User: How does a small binder grip a row of helices whose nonpolar patches lie among charged and polar side chains? The target is a four helix bundle protein from Hymenobacter, and the binder is a 73-residue minibinder.

Target: MHDYRELRVWQDAINLAVEVYQLTSLFPSSEKFNLVSQMNRAAVLVGSNIGEGAGRASNAEFTQFLHYASGSCTELITQIVIAERLGFASKEGAETVSARVQSVHRQIISLIQTLRKG

Starting binder: EAFFSSEDSERAERAWREAFAAFREILRAARRRSGHHGHPFTFEEFDLLTDEELKYIDEKFLEALAVLRKERQ

Predicted complex (target, then binder):
Amino acid sequence: MHDYRELRVWQDAINLAVEVYQLTSLFPSSEKFNLVSQMNRAAVLVGSNIGEGAGRASNAEFTQFLHYASGSCTELITQIVIAERLGFASKEGAETVSARVQSVHRQIISLIQTLRKG
Amino acid sequence: EAFFSSEDSERAERAWREAFAAFREILRAARRRSGHHGHPFTFEEFDLLTDEELKYIDEKFLEALAVLRKERQ
Repeated sequence: MHDYRELRVWQDAINLAVEVYQLTSLFPSSEKFNLVSQMNRAAVLVGSNIGEGAGRASNAEFTQFLHYASGSCTELITQIVIAERLGFASKEGAETVSARVQSVHRQIISLIQTLRKG
Repeated sequence: EAFFSSEDSERAERAWREAFAAFREILRAARRRSGHHGHPFTFEEFDLLTDEELKYIDEKFLEALAVLRKERQ
């Protein structure tokens, strides 16, 4: 089994976290304990669960962690829509980050399917 | 595309990996305090963190972001 740091999905999850922190750094300071915190937490949980799951002994355990990472992607997508509609994120910024989340989400689902068959 | 470039990217990448590691250790410590074990990390576990732990997590990631921004100048 290869080091999880070589996994494309983990590398992209790190990129996602960077992009979310960059996006939320532009939000009003009044949101630091509300939407900013929620988005940053969701983004960090994606990579954290991928990394933790990859270190587990079995594909079943890894799959369990990947399901939680998938849930965090769904949360983040919703929060990005909210941020755009509230005017905290530009349309372009929201679209860029949302595309990254969706790409990571698809990779997680694909990996789960691979682990089920192998 | 790699989101980090060249030798400077390696330093920024290490800073982000260290921030993730620190974050995971804080969550694991909170689980030990509360009796939670062996499960994937959830949003609900952030409710187990103190304000000081939450602040520390944010500081670690913001420091890692600052490293990346400096290297891109």

Reply: It has to cover exposed carbon while leaving polar groups with water or a partner. Here that means target I14, V18, Y21, V44 and L45, alongside charges such as R41 and E52. All structures and binding outcomes discussed are predictions from modeled complexes, not measurements. Each mutant is made from, and compared with, the incumbent, the best design so far.

User: Binder L62, in helix 3, rests against target Y21. If L62Q were made, would predicted binding suffer?

Reply: Yes, it would, so the starting design stays. Glutamine only grazes Y21, and its polar amide is probably a poorer cover for the ring.

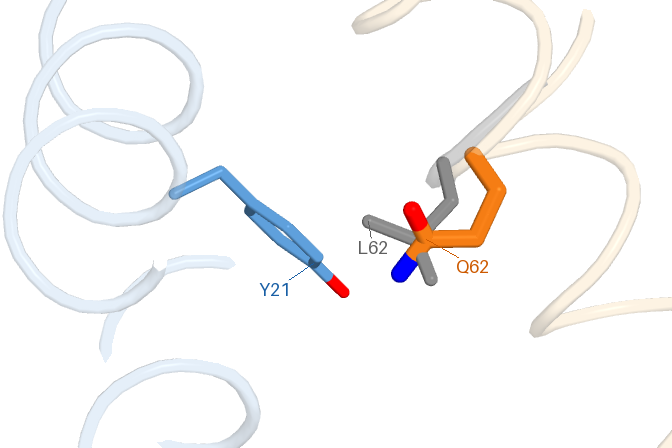
L62Q beside target Y21, with the old side chain gray, the new one orange and target residues blue. Dashes in these pictures mark polar contacts in a single prediction; only those that persist from model to model count as bonds in the text.

User: Binder D58, in helix 3, just brushes target Y21. Claim: D58E is a better predicted binder than the incumbent. Agree or disagree?

Reply: Disagree; it is predicted to bind far worse. No reliable pose emerges. The substitution keeps the charge and adds only a methylene, and the old contact does not explain so large a loss.

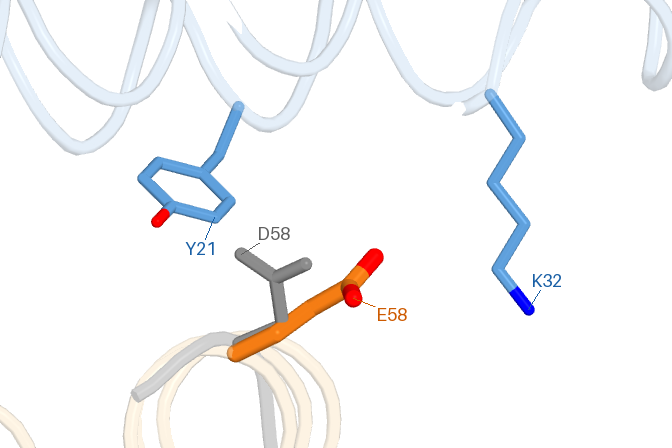
D58E with target Y21 and K32.

User: Binder loop residue F41 lies against target S48, N49 and E52, with a backbone hydrogen bond to N49, while binder L62 meets target Y21. Can you tell me whether F41K with L62I damages the interface?

Reply: Yes, predicted binding suffers greatly, and the binder cannot be placed with confidence. Trading a broad ring for a flexible charge may remove an anchor, but neither substitution is isolated.

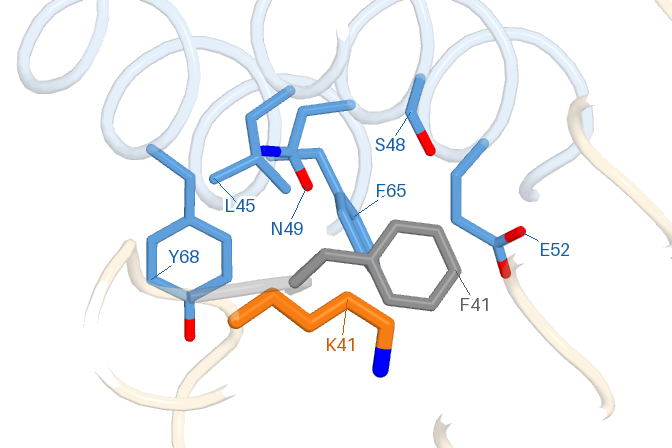
F41K with target L45, S48, N49, E52, F65 and Y68.

User: Binder F46, in helix 2, covers target R41 and L45. Does F46Q reduce the modeled hold?

Reply: Yes, the modeled hold is reduced. Glutamine keeps R41 but loses L45, and binder F41 and F43 also shed contacts. Binder D58 gains a hydrogen bond to target Y21 and a salt bridge to R41, apparently too little to replace the nonpolar packing.

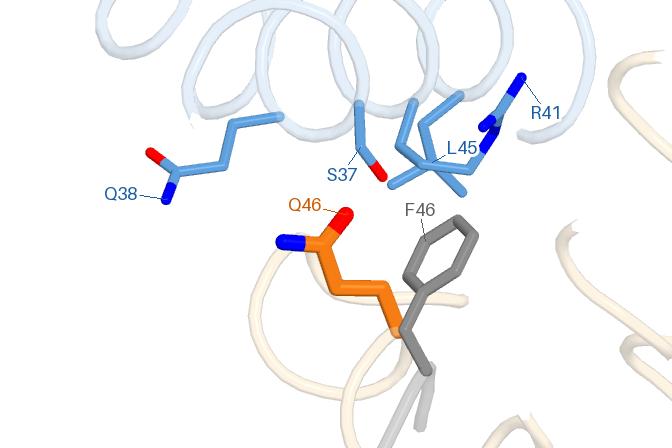
F46Q with target S37, Q38, R41 and L45.

User: In helix 1, binder F20 contacts target I14, A17, V44 and G47, and binder R28 forms a salt bridge with target E52. Binder F46 covers target R41 and L45. If F20M, R28Q and F46Y were made, would predicted binding suffer?

Reply: Yes, severely, with no dependable pose predicted. Losing a ring, removing a charge and adding a hydroxyl near nonpolar surface could each contribute.

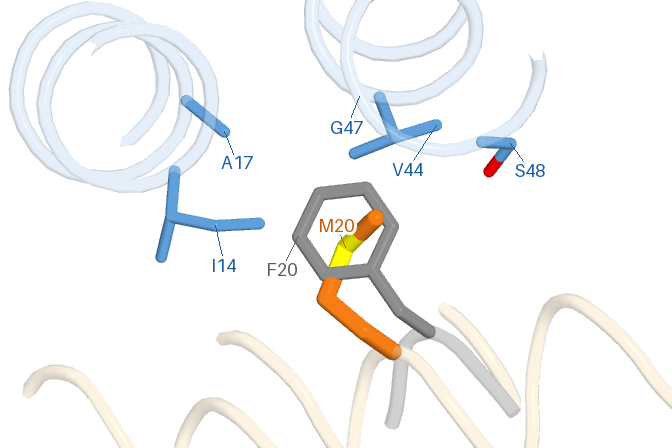
F20M with target I14, A17, V44, G47 and S48.

User: Binder loop residue E7 has no steady contact, R24 in helix 1 touches target S48, and F43 in helix 2 meets target R41, A42, L45 and E75. Claim: E7I, R24M and F43M together improve predicted binding. Agree or disagree?

Reply: Agree, this mutant is predicted to bind better and becomes the incumbent. I7 finds no steady partner, M24 keeps S48, and M43 lies against target Q38, R41 and L45. Binder F23 loses target S48. Flexible, uncharged methionines may fit these surfaces more easily, though the credit belongs to the set.

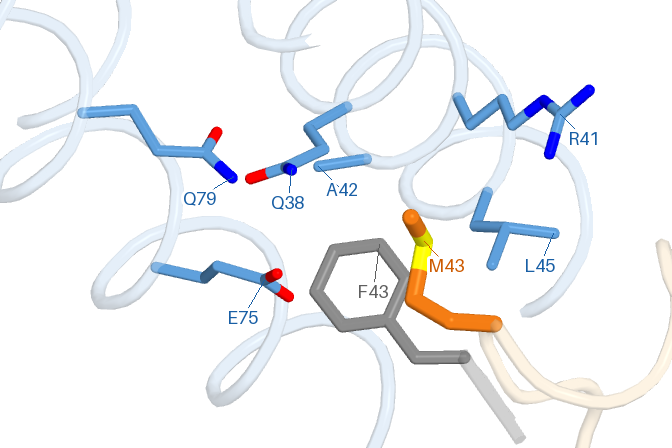
F43M with target Q38, R41, A42, L45, E75 and Q79.

User: Binder M43 now touches target Q38, R41 and L45. Can you tell me whether M43V damages the interface?

Reply: No, predicted binding stays about level, and the incumbent keeps M43. Valine only skims target L45 and E75, which suggests that extensive packing here is dispensable.

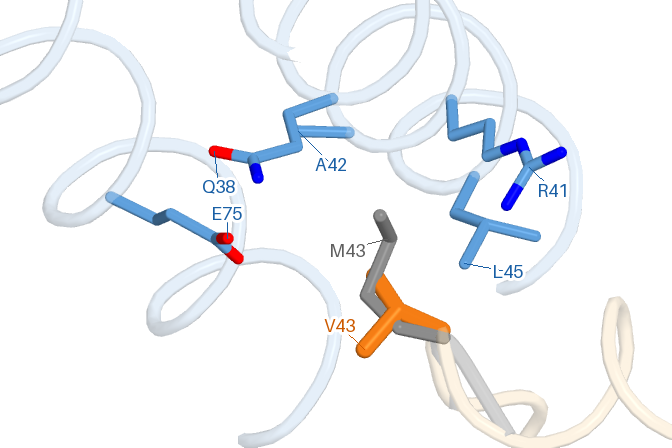
M43V with target Q38, R41, A42, L45 and E75.

User: Binder M24 sits against target S48. Does M24L loosen the predicted hold?

Reply: Yes, the predicted hold weakens. Leucine still meets S48, and binder H39 gains contact with target Y68, so the contacts do not explain the decline. An unbranched chain may simply fit better.

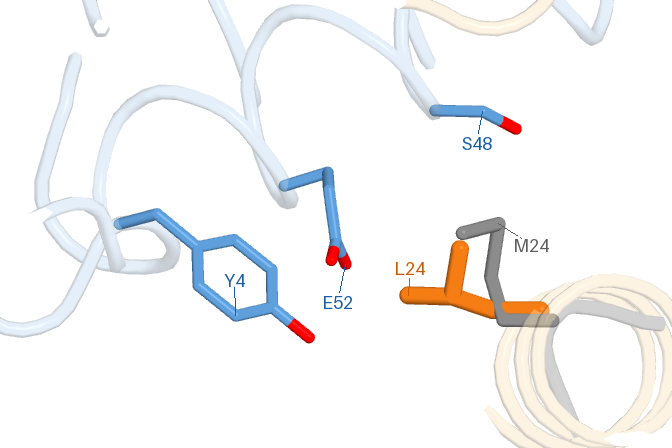
M24L with target Y4, S48 and E52.

User: Binder F20 now contacts target W10, I14, V44 and G47, while F61, in helix 3, spans target Y21 and V44. If F20L and F61A were made, would predicted binding suffer?

Reply: Yes, it would. L20 retains only I14, and A61 only Y21. Both smaller side chains let go of V44, probably leaving this nonpolar patch poorly covered.

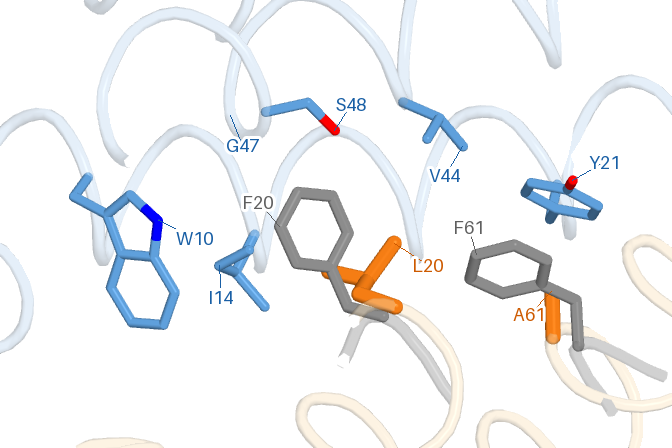
F20L and F61A with target W10, I14, Y21, V44, G47 and S48.

User: Binder loop residue P40 nestles against target Q64, F65 and Y68. Claim: P40D is a better predicted binder than the incumbent. Agree or disagree?

Reply: Disagree; computed binding is far worse, and the pose becomes uncertain. Proline likely both stiffens the loop and offers carbon to the aromatic rings, whereas aspartate brings a charge that is costly to bury.

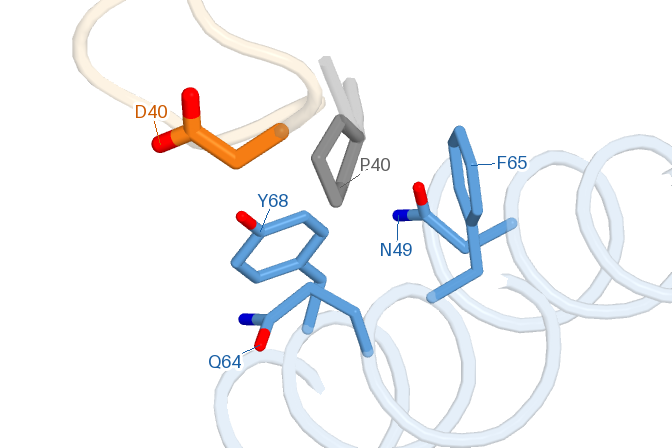
P40D with target N49, Q64, F65 and Y68.

User: Binder loop residue F3 currently lacks a steady contact, F20 meets target W10, I14, V44 and G47, and F46 covers target R41 and L45. Can you tell me whether F3M, F20Y and F46M damage the interface?

Reply: Yes, binding is expected to suffer. M3 stays unengaged and M46 keeps both partners. Y20 trades V44 for target S48 and hydrogen bonds to the backbone of G47 and S48, while binder D58 bonds to target Y21. These polar bonds may not repay the cost of shedding water, although no single substitution can be blamed.

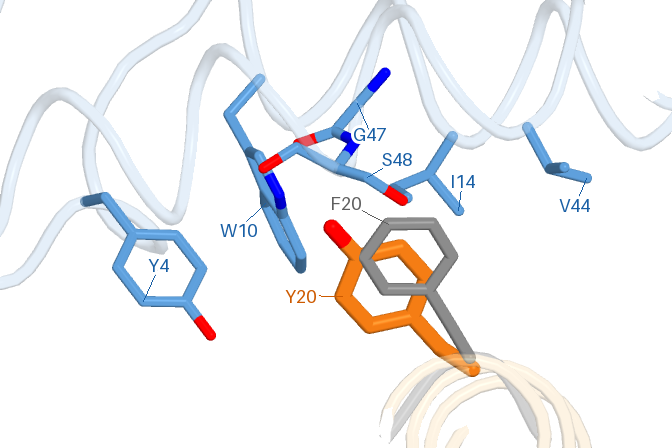
F20Y with target Y4, W10, I14, V44, G47 and S48.

User: Binder F61 bridges target Y21 and V44. Does F61L reduce the modeled hold?

Reply: Yes, the modeled hold is reduced. Leucine reaches only Y21, and binder W16 shifts from target Y21 to I14. Being nonpolar seems insufficient here without the reach of the ring.

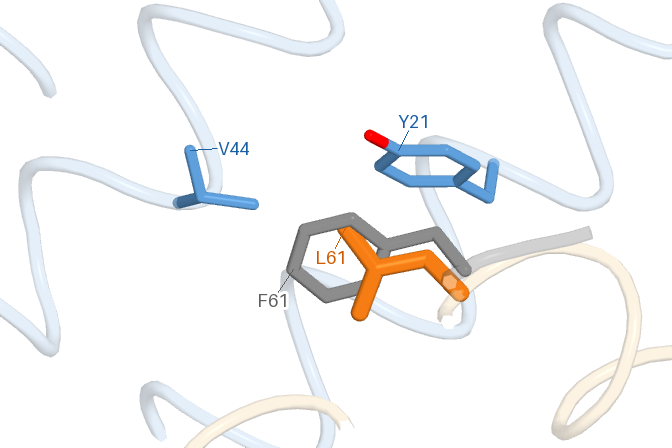
F61L with target Y21 and V44.

User: Binder R17, in helix 1, leans on target W10, R28 pairs with target E52, and F46 covers target R41 and L45. If R17E, R28G and F46L were made, would predicted binding suffer?

Reply: Yes, by a large margin in the prediction. E17 and G28 have no lasting contacts. L46 keeps both partners, and binder F23, F41 and M43 add some packing. Losing the arginine interactions is a plausible cause, and glycine may also destabilize the helix, but the effects cannot be separated.

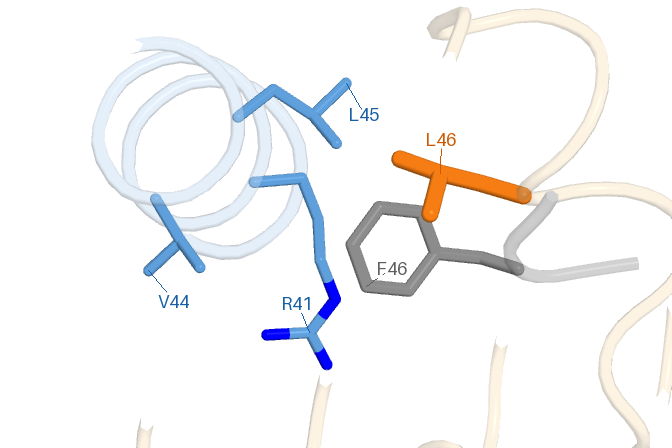
F46L with target R41, V44 and L45.

User: In helix 3, binder F61 spans target Y21 and V44, and L65 touches target Q22. Claim: F61L with L65F improves predicted binding. Agree or disagree?

Reply: Disagree; it is predicted to bind worse. F65 covers Y21 and Q22, and binder L68 picks up target V18, but L61 again misses V44. Since F61L also falls short alone, the added packing apparently cannot make up for it.

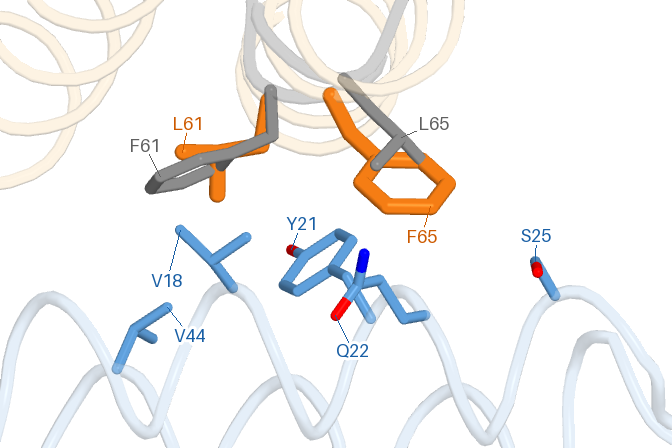
L65F and F61L with target V18, Y21, Q22, S25 and V44.

User: Binder F20 meets target W10, I14, V44 and G47; F41 meets target S48, N49 and E52; and F46 meets target R41 and L45. Can you tell me whether F20L, F41I and F46L damage the interface?

Reply: Yes, predicted binding drops sharply. L20 keeps only I14. I41 exchanges E52 for L45 while preserving its backbone hydrogen bond to N49, and L46 retains its partners. Together, the smaller aliphatic side chains probably cover too little of what the rings cover.

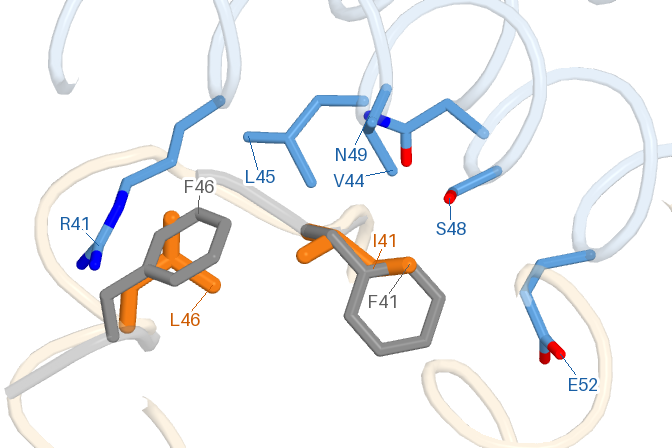
F41I and F46L with target R41, V44, L45, S48, N49 and E52.

User: With binder F61 lying across target Y21 and V44, does F61Q loosen the predicted hold?

Reply: Yes, the predicted hold is weaker. Glutamine touches Y21 and hydrogen bonds to it, and binder F4 gains target L23 and G93. Yet V44 is lost, as with alanine and leucine here, suggesting that contact matters.

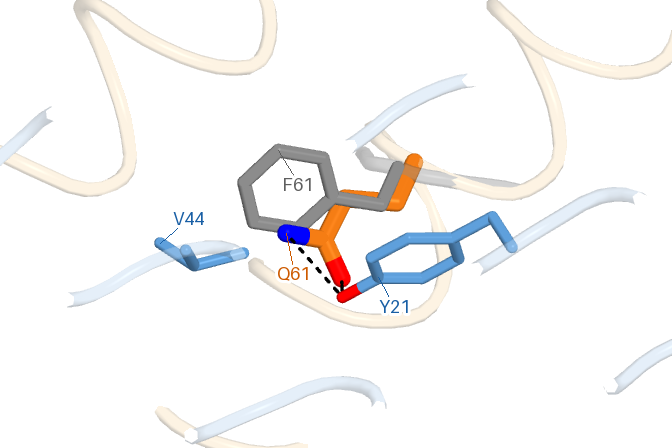
F61Q with target Y21 and V44.

User: Binder F23, in helix 1, touches target V44, while binder D58 now has no steady contact. If F23A and D58E were made, would predicted binding suffer?

Reply: No, predicted binding would improve, making this the incumbent. A23 only grazes V44, and E58 brushes target Y21 and N40. The gains appear elsewhere: binder M24 reaches target G51, R31 forms a salt bridge with target E52, and G38 makes a backbone hydrogen bond to target R56. Removing bulk may let the binder settle differently. D58E alone fares far worse in the starting design, so its effect may depend on context, and F23A is not tested alone.

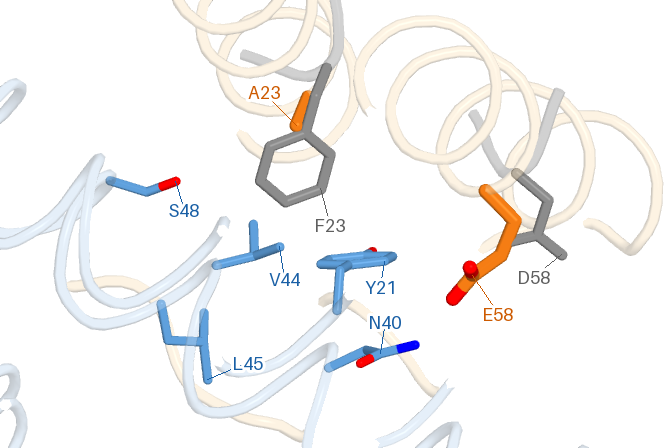
F23A and D58E with target Y21, N40, V44, L45 and S48.

User: Binder loop residue H39 lies against target Y68 and hydrogen bonds to it. Claim: H39R is a better predicted binder than the incumbent. Agree or disagree?

Reply: Agree, it is predicted to bind better and is carried forward. Arginine gives up Y68 and makes only glancing contact with target F65, so the contacts leave this gain unexplained.

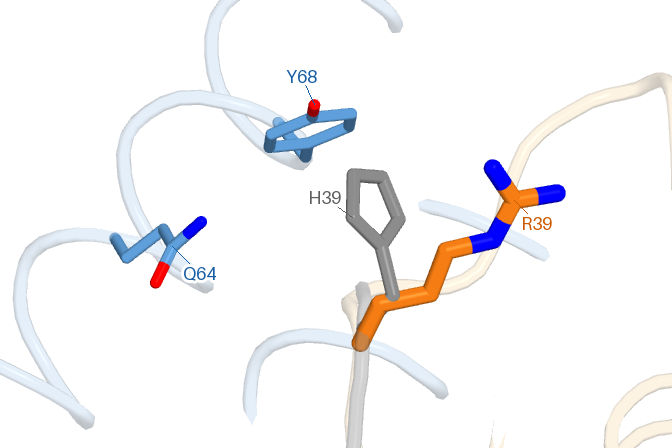
H39R with target Q64 and Y68.

User: Binder S5, in the N-terminal loop, scarcely reaches target N15. Can you tell me whether S5L damages the interface?

Reply: No, it is predicted to benefit binding, and it is kept. L5 makes a backbone hydrogen bond to target Q22, and neighboring binder F4 settles against target E19, Q22 and L23. The benefit probably comes from a repositioned loop more than from packing by leucine itself.

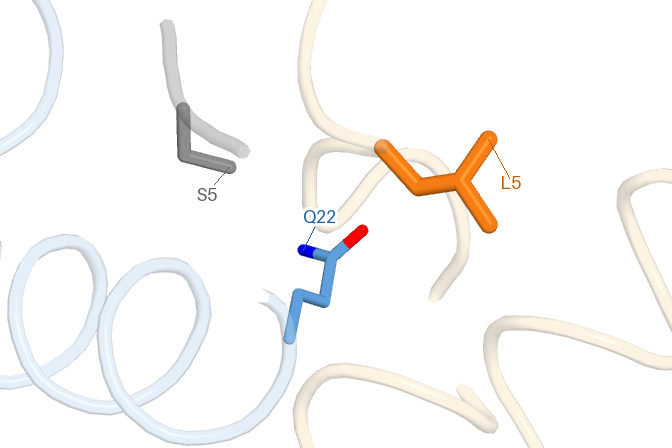
S5L with target Q22, the old binder laid onto the new pose.

User: Which design comes out best overall?

Reply: The incumbent carrying S5L, E7I, F23A, R24M, H39R, F43M and D58E. It is predicted to bind far better than the start, with a confidently modeled interface.

Final binder: EAFFLSIDSERAERAWREAFAAAMEILRAARRRSGHHGRPFTMEEFDLLTDEELKYIEEKFLEALAVLRKERQ

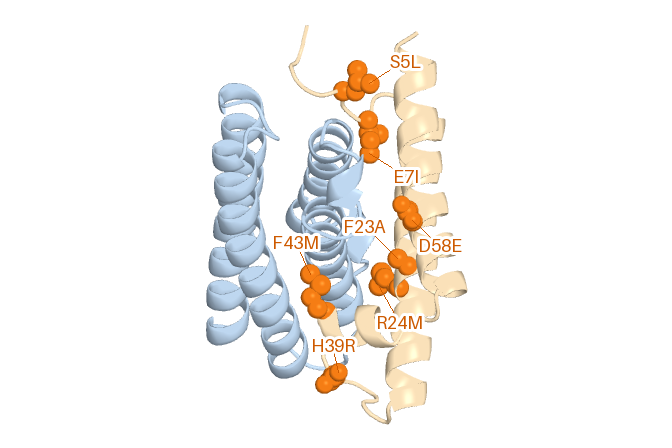
The whole final complex, with the target pale blue, the binder pale orange and side chains that differ from the start as orange spheres.

User: What does this target want from a binder?

Reply: The predictions favor broad aromatic cover of its nonpolar surface. The clearest cases are binder F61 across target Y21 and V44, and binder F46 over target R41 and L45. Binder F20, on target I14, A17, V44 and G47, and binder F41, on target S48, N49 and E52, also look worth keeping, though that evidence comes from combined substitutions. Binder W16 covers target A17, V18 and Y21 but is never varied.

Around that core, the predictions favor proline at binder position 40 against target F65 and Y68, methionine over leucine at 24, and leucine over glutamine at 62. The best model also pairs binder R28 and R31 with target E52, rests R17 on target W10, and lays F4 and L5 near target Q22. Binder position 39 prefers arginine to histidine, 43 accepts methionine or valine, and 23 can be small, at least alongside E58.

They argue against shrinking the core rings, putting polar side chains in their place, or replacing the loop proline with an acid. In these models, new hydrogen bonds do not rescue a mutant whose core rings give up their packing on target V44 or L45.